The target was a bacterial VOC domain-containing protein.

Target sequence: MTSSRLALFALLVADHDDAIDFFTRALRFRLVEDTDQGGGKRWVVVAPPGGQGGALLLARAVTERQRAQVGEQFGGRVGLFLETDDFAAQHAHMLAHGVRFAEAPRHEAYGTVAVFEDLCGNRWDLIQRRLAGLRHAGGIAARCRHSCGVWRPARSGYWGHPSPPSRPPCADPTPAR

Starting minibinder sequence: RTRAELYNEASFALKREARRQDPGITNARASRLAYRFNRVLARIPPLSERELRRLRRRFVRRALAAR

Structure prediction before any mutation:
Amino acid sequence: MTSSRLALFALLVADHDDAIDFFTRALRFRLVEDTDQGGGKRWVVVAPPGGQGGALLLARAVTERQRAQVGEQFGGRVGLFLETDDFAAQHAHMLAHGVRFAEAPRHEAYGTVAVFEDLCGNRWDLIQRRLAGLRHAGGIAARCRHSCGVWRPARSGYWGHPSPPSRPPCADPTPAR
Amino acid sequence: RTRAELYNEASFALKREARRQDPGITNARASRLAYRFNRVLARIPPLSERELRRLRRRFVRRALAAR
Repeated sequence: MTSSRLALFALLVADHDDAIDFFTRALRFRLVEDTDQGGGKRWVVVAPPGGQGGALLLARAVTERQRAQVGEQFGGRVGLFLETDDFAAQHAHMLAHGVRFAEAPRHEAYGTVAVFEDLCGNRWDLIQRRLAGLRHAGGIAARCRHSCGVWRPARSGYWGHPSPPSRPPCADPTPAR
Repeated sequence: RTRAELYNEASFALKREARRQDPGITNARASRLAYRFNRVLARIPPLSERELRRLRRRFVRRALAAR
């Protein structure tokens, strides 16, 4: 049987050491590898604790084109999602270590979520999912950070759509798709 | 509101101030300054909102001048 997974996602950074400090101290990531490859090149990998999912390759931007993309890899959208089993603890830790949250935590049918910015300004969701099938305690399905109105646990695969209506119309979980 | 929440709000105000003083500042640089500002705030006694606004403005000015 053949299986595949996404092992690494490259994240452009301005400086390796600043990025390592941010991810390990502020987000509680593990430093998986930091190998000096000579010539000023380093292979730096960080991953969330718990060993699930892929890891981040911290790629230092060295060309003008790359430097322009630091903090802009996702076009201003939320592009990374950190799932936690204890939102309150992780959120408090991140705040205490200087992480910027764009909003107060939201308590949605799908879970607790808040958008934060990493060191370079990329936007992430911090999310703790609710049990599957916990729905309609208030008649509301799910909302997404982008006002699309729907966010699904990873198992569903659906994810905040860029074209949803703005925030004001999201009181009703209209998009079933 | 908690000290951490106050500093978080001050940090977002820092990115706005950075863009005000330098409209061409990249998001990455503004974000890095905001994070550094939060690290500074964590090491000093609590400041009033007015003191934070003043410190934020000076921090950004000095950081941009050091280029």

All structures and effects on binding described here came from computation, not experiment.

## Mutant 1

The binder's Asn8 was changed to Glu, Lys15 to Ile and Asn38 to Arg. According to the prediction, this mutant bound far worse than the starting design, the initial template. It could not be placed reliably on the target. Asn8, in helix 1, and Asn38, in helix 2, had hydrogen-bonded to the target backbone at Phe101 and Gly98, respectively, while Lys15 had paired with target Glu117. No single edit could be blamed.

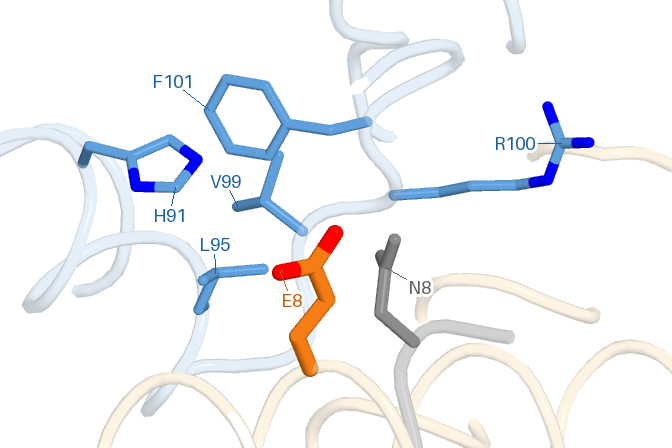
Asn8 to Glu near target Leu95 and Phe101, with the old side chain gray, the new one orange and target residues blue. Throughout, dashed lines are the polar contacts of just the one model drawn; the text counts only contacts that most of the models share.

## Mutant 2

Changing Arg39 to Lys in helix 2 probably left binding about equal, as modelled. Arginine had only grazed target His97, whereas lysine formed a salt bridge with target Asp21. The new pairing brought no net benefit, and the template was kept.

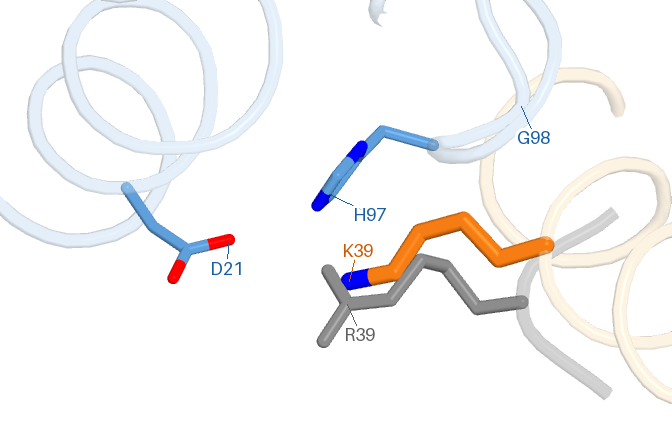
Arg39 to Lys near target Asp21 and His97.

## Mutant 3

With Tyr35 changed to Trp, affinity was estimated to be lower than the template's. Tyrosine, in helix 2, had nestled against target Phe22, Gly98 and Leu119. No dependable binding position emerged with tryptophan, whose larger ring system may have fitted this patch poorly.

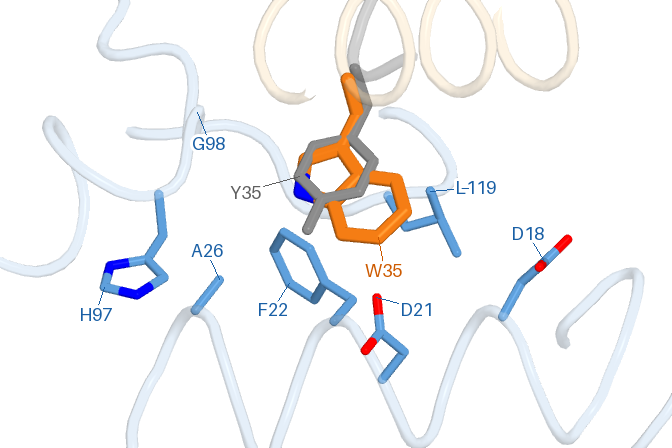
Tyr35 to Trp among target Phe22, Gly98 and Leu119.

## Mutant 4

Lys15 to Leu, Ser31 to Glu and Tyr35 to Val were together predicted to weaken binding greatly. The mutant's placement was uncertain. Valine removed the aromatic ring, leucine could not form a salt bridge, and glutamate put bulk and charge where a small serine had met target Arg100 and Cys120. Any of these could have contributed.

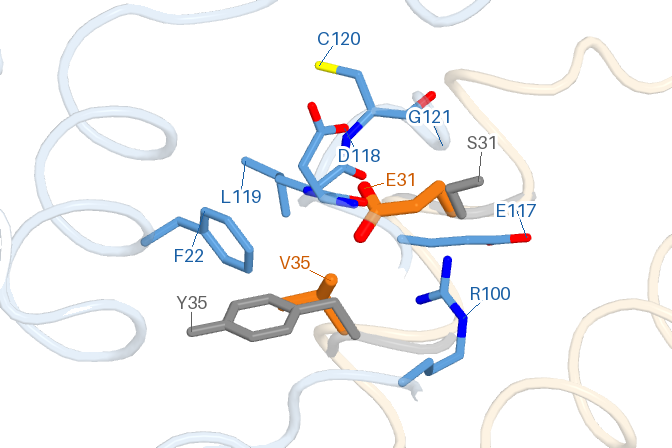
Ser31 to Glu and Tyr35 to Val, overlaid on the template's pose near target Phe22, Arg100 and Cys120.

## Mutant 5

The mutant with Phe12 to Val, Lys15 to Asn and Asn38 to Gln probably bound far worse, by computation. Phe12, in helix 1, had rested against target Phe101 and Ala102. The edits shrank that side chain, removed a charge and lengthened the amide that had reached target Gly98, but without a trustworthy complex their effects remained unclear.

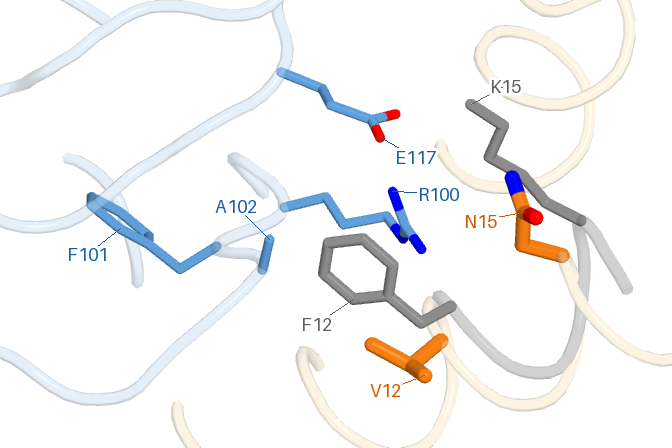
Phe12 to Val and Lys15 to Asn near target Phe101, Ala102 and Glu117.

## Mutant 6

Ala13 to Asp, in helix 1, raised the estimated affinity, and this mutant became the template. Neither residue touched the target consistently. Elsewhere, binder Arg32 gained a main-chain hydrogen bond with target Leu119, while binder Ser31 lost its bond to target Arg100. The Arg32 bond had also appeared in mutant 2 without benefit, so the contacts did not explain the gain.

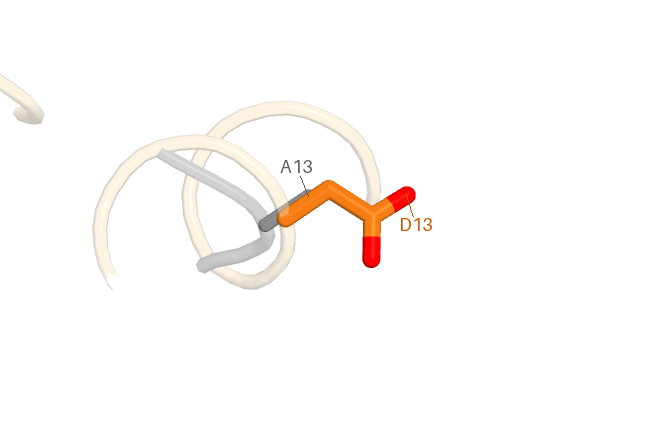
Ala13 to Asp, with no target residue near enough to show.

## Mutant 7

Ser11 to Glu, Tyr35 to Val and Ala42 to Glu gave, according to the prediction, far worse binding than the template. No convincing complex emerged. Ser11 had hydrogen-bonded to target Arg100, and Ala42 had lain lightly against target Ala96. Losing the Tyr35 ring was again a plausible cause, although either glutamate could also have interfered.

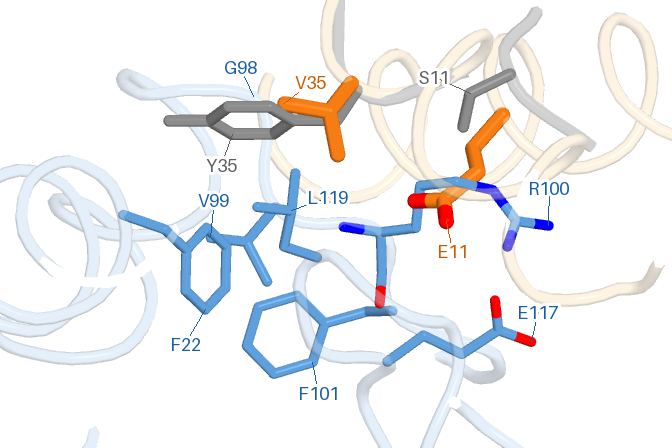
Tyr35 to Val and Ser11 to Glu, overlaid on the template's pose near target Phe22, Arg100 and Leu119.

## Mutant 8

Changing Ala42 to His in helix 2 probably made little difference to modelled binding. Histidine reached farther, leaning on target Ala96 and hydrogen-bonding to the backbone of target Leu95. Contacts with target Arg100 were meanwhile both gained and lost, perhaps offsetting any benefit. The edit was not retained.

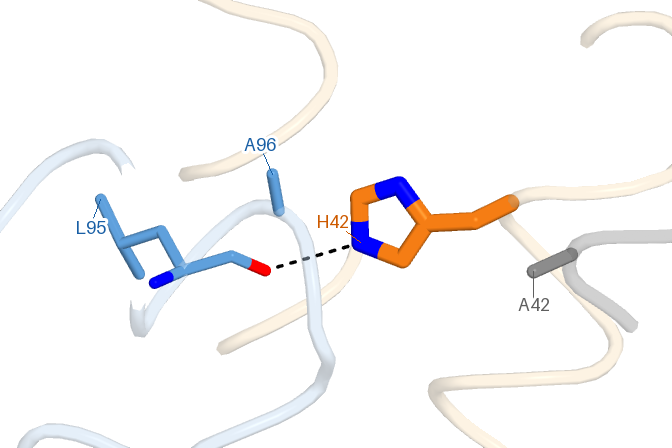
Ala42 to His beside target Leu95 and Ala96.

## Mutant 9

With Lys15 to Val, Ala28 to Phe and Tyr35 to Lys, affinity was estimated to be far below the template's. The binder's position was unresolved. Besides removing the Lys15 salt bridge, the edits put a large ring where alanine had met target Val70 and a charge at the largely nonpolar Tyr35 site. Crowding or charge burial may have been responsible.

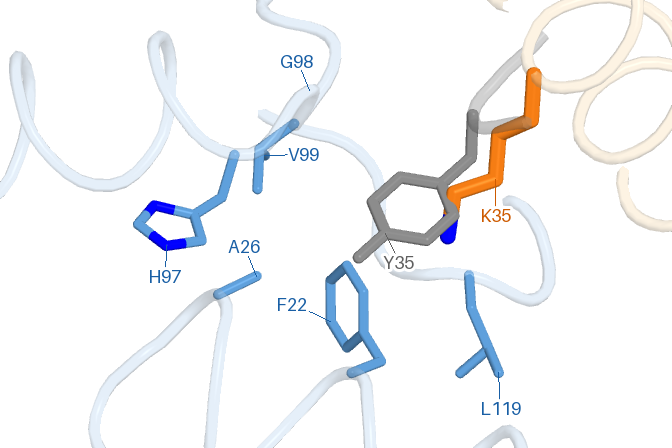
Tyr35 to Lys near target Phe22, Gly98 and Leu119.

## Mutant 10

The Glu9 to Asp mutant was predicted to bind about as well as the template, which was kept. This helix 1 edit preserved the negative charge, and neither side chain made lasting contact with the target.

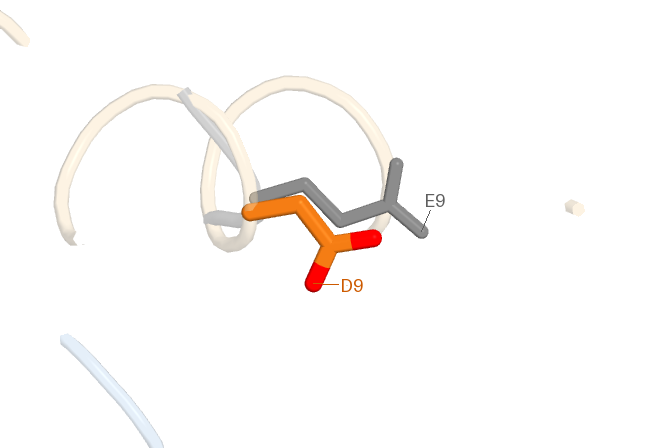
Glu9 to Asp, with no target residue within drawing range.

## Mutant 11

Phe12 to Pro, Lys15 to Ile and Asn27 to Arg probably improved binding greatly, as computed, and this mutant became the template. In helix 2, Asn27 had only brushed target Glu72 and its surroundings, whereas the long, positive arginine lay against Glu72 and formed a salt bridge. Pro12 and Ile15 gave up their predecessors' contacts.

The binder also shifted. Its Arg3 now met target Leu95 and Ala96, and its Tyr7 hydrogen-bonded to the Leu95 backbone. Proline, which disrupts helices, may have encouraged this rearrangement, but no edit was tested alone. Lys15, replaced in several earlier losing mutants, was evidently dispensable here.

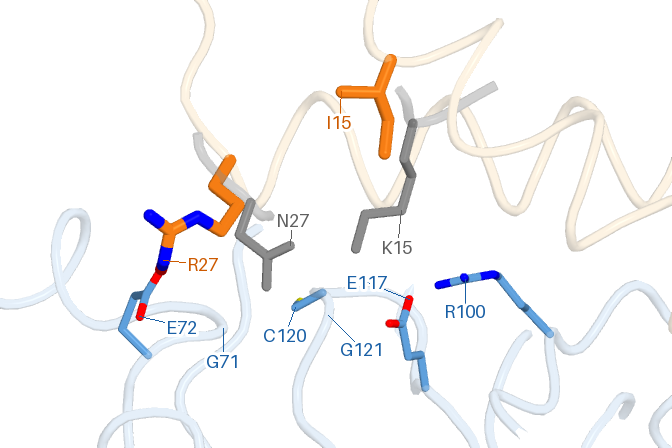
Asn27 to Arg and Lys15 to Ile near target Glu72, Arg100 and Glu117.

## Mutant 12

The estimated affinity after Arg36 to Phe, Ala42 to Gln and Arg67 to Gln was far lower than the template's. Phe36 gained contact with target Asp18, an acidic partner ill suited to a nonpolar ring, and Gln42 pressed against target Ala96. The terminal residue 67 stayed clear of the target. The binder moved and lost the Arg3 and Tyr7 contacts with target Leu95, though the responsible edit was unknown.

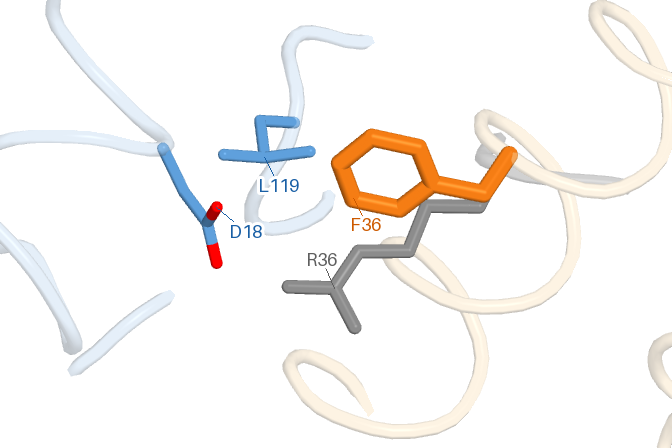
Arg36 to Phe near target Asp18 and Leu119.

## Mutant 13

Ala42 to His was tried on the new template and, according to the prediction, bound far worse. Alanine had just reached target Ala96, but with histidine no reliable complex was obtained. Because this edit had been tolerated in mutant 8, the shifted arrangement may have left less room for it.

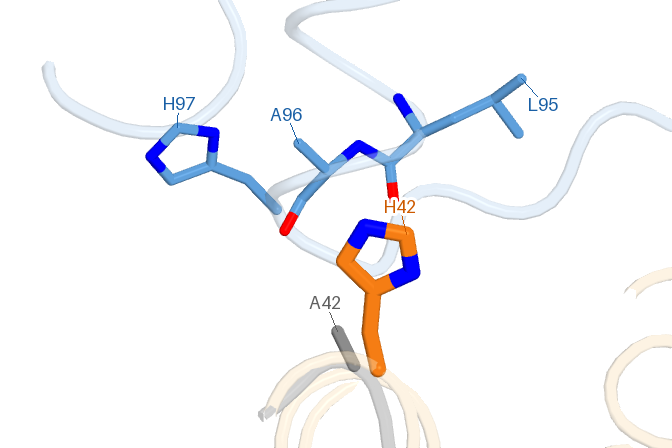
Ala42 to His, overlaid on the template's pose near target Leu95, Ala96 and His97.

## Mutant 14

The Tyr7 to Ile mutant probably bound about as well as the template, as modelled, and was not adopted. Tyrosine, in helix 1, had lain across target Leu95, Gly98, Val99 and Arg100, whereas isoleucine made no persistent contact. The binder moved, bringing its Asn8 against target Leu95 and Phe101, which may have compensated.

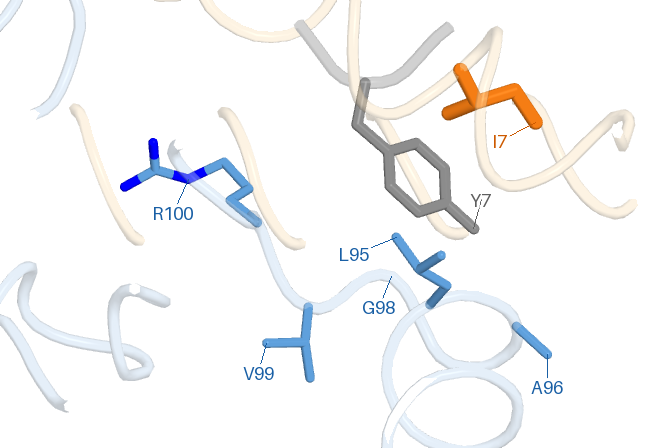
Tyr7 to Ile near target Leu95, Gly98, Val99 and Arg100.

## Mutant 15

Arg3 to Trp, early in helix 1, lowered the estimated affinity sharply. Arginine had rested on target Leu95 and Ala96. Tryptophan did not engage them, and binder Tyr7 also lost contacts. The flexible arginine may have suited this edge better than a rigid ring, although mutant 14 had lost similar contacts without penalty.

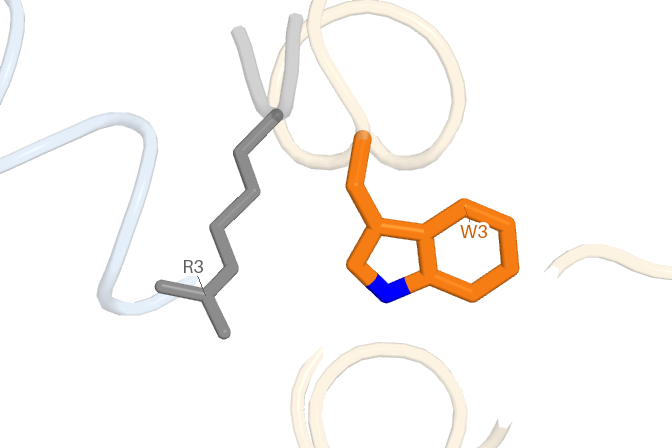
Arg3 to Trp, with the old binder overlaid on the new pose and no target residue close enough to show.

## Mutant 16

Asn8 to Leu was predicted to bind far worse than the template. Asparagine had hydrogen-bonded to target Arg100 and the Phe101 backbone. Leucine touched target Ala102 instead, and binder Arg32 lost its salt bridge with target Asp18. The site appeared to need a hydrogen-bonding side chain.

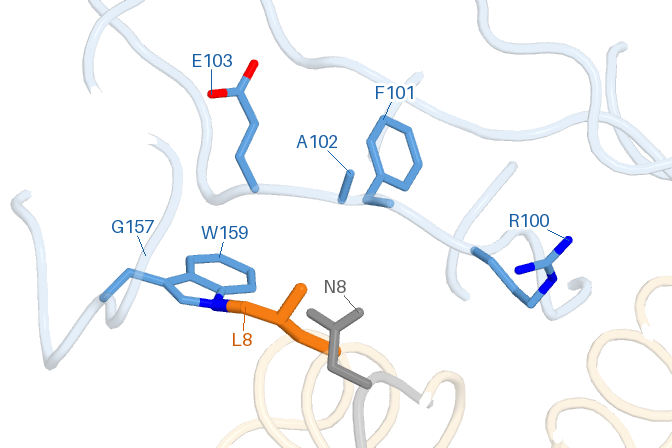
Asn8 to Leu near target Arg100, Phe101 and Ala102.

## What the predictions favored

The best design was mutant 11, which carried Phe12 to Pro, Ala13 to Asp, Lys15 to Ile and Asn27 to Arg. It was predicted to bind far better than the starting design.

Final sequence: RTRAELYNEASPDLIREARRQDPGITRARASRLAYRFNRVLARIPPLSERELRRLRRRFVRRALAAR

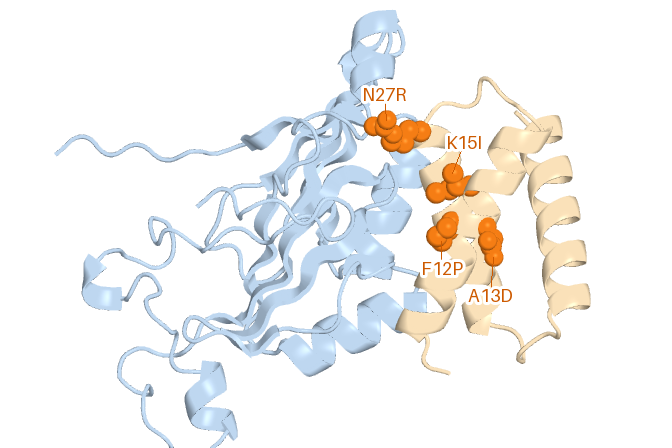
The final complex, with the target pale blue, the binder pale orange and side chains differing from the start as orange spheres.

The predictions favored a binder with small polar side chains facing exposed target backbone: Asn8 at Phe101 and Asn38 at Gly98. Between them in space lay the target's Val99 and Arg100, alongside binder Tyr7, which proved replaceable. Tyr35 supplied a ring against target Phe22, Gly98 and Leu119, while Arg3 covered target Leu95 and Ala96. Binder Arg27, Arg32 and Arg39 complemented target Glu72, Asp18 and Asp21, respectively, and small Ala28 and Ser31 met target Val70 and Cys120. The individual value of several of these contacts, including those of Asn38 and Arg27, remained untested.

The predictions most clearly disfavored tryptophan at binder positions 3 and 35, leucine at 8 and, in the final arrangement, histidine at 42. Added contacts helped little when others were lost, so each edit had to be judged on the template that carried it.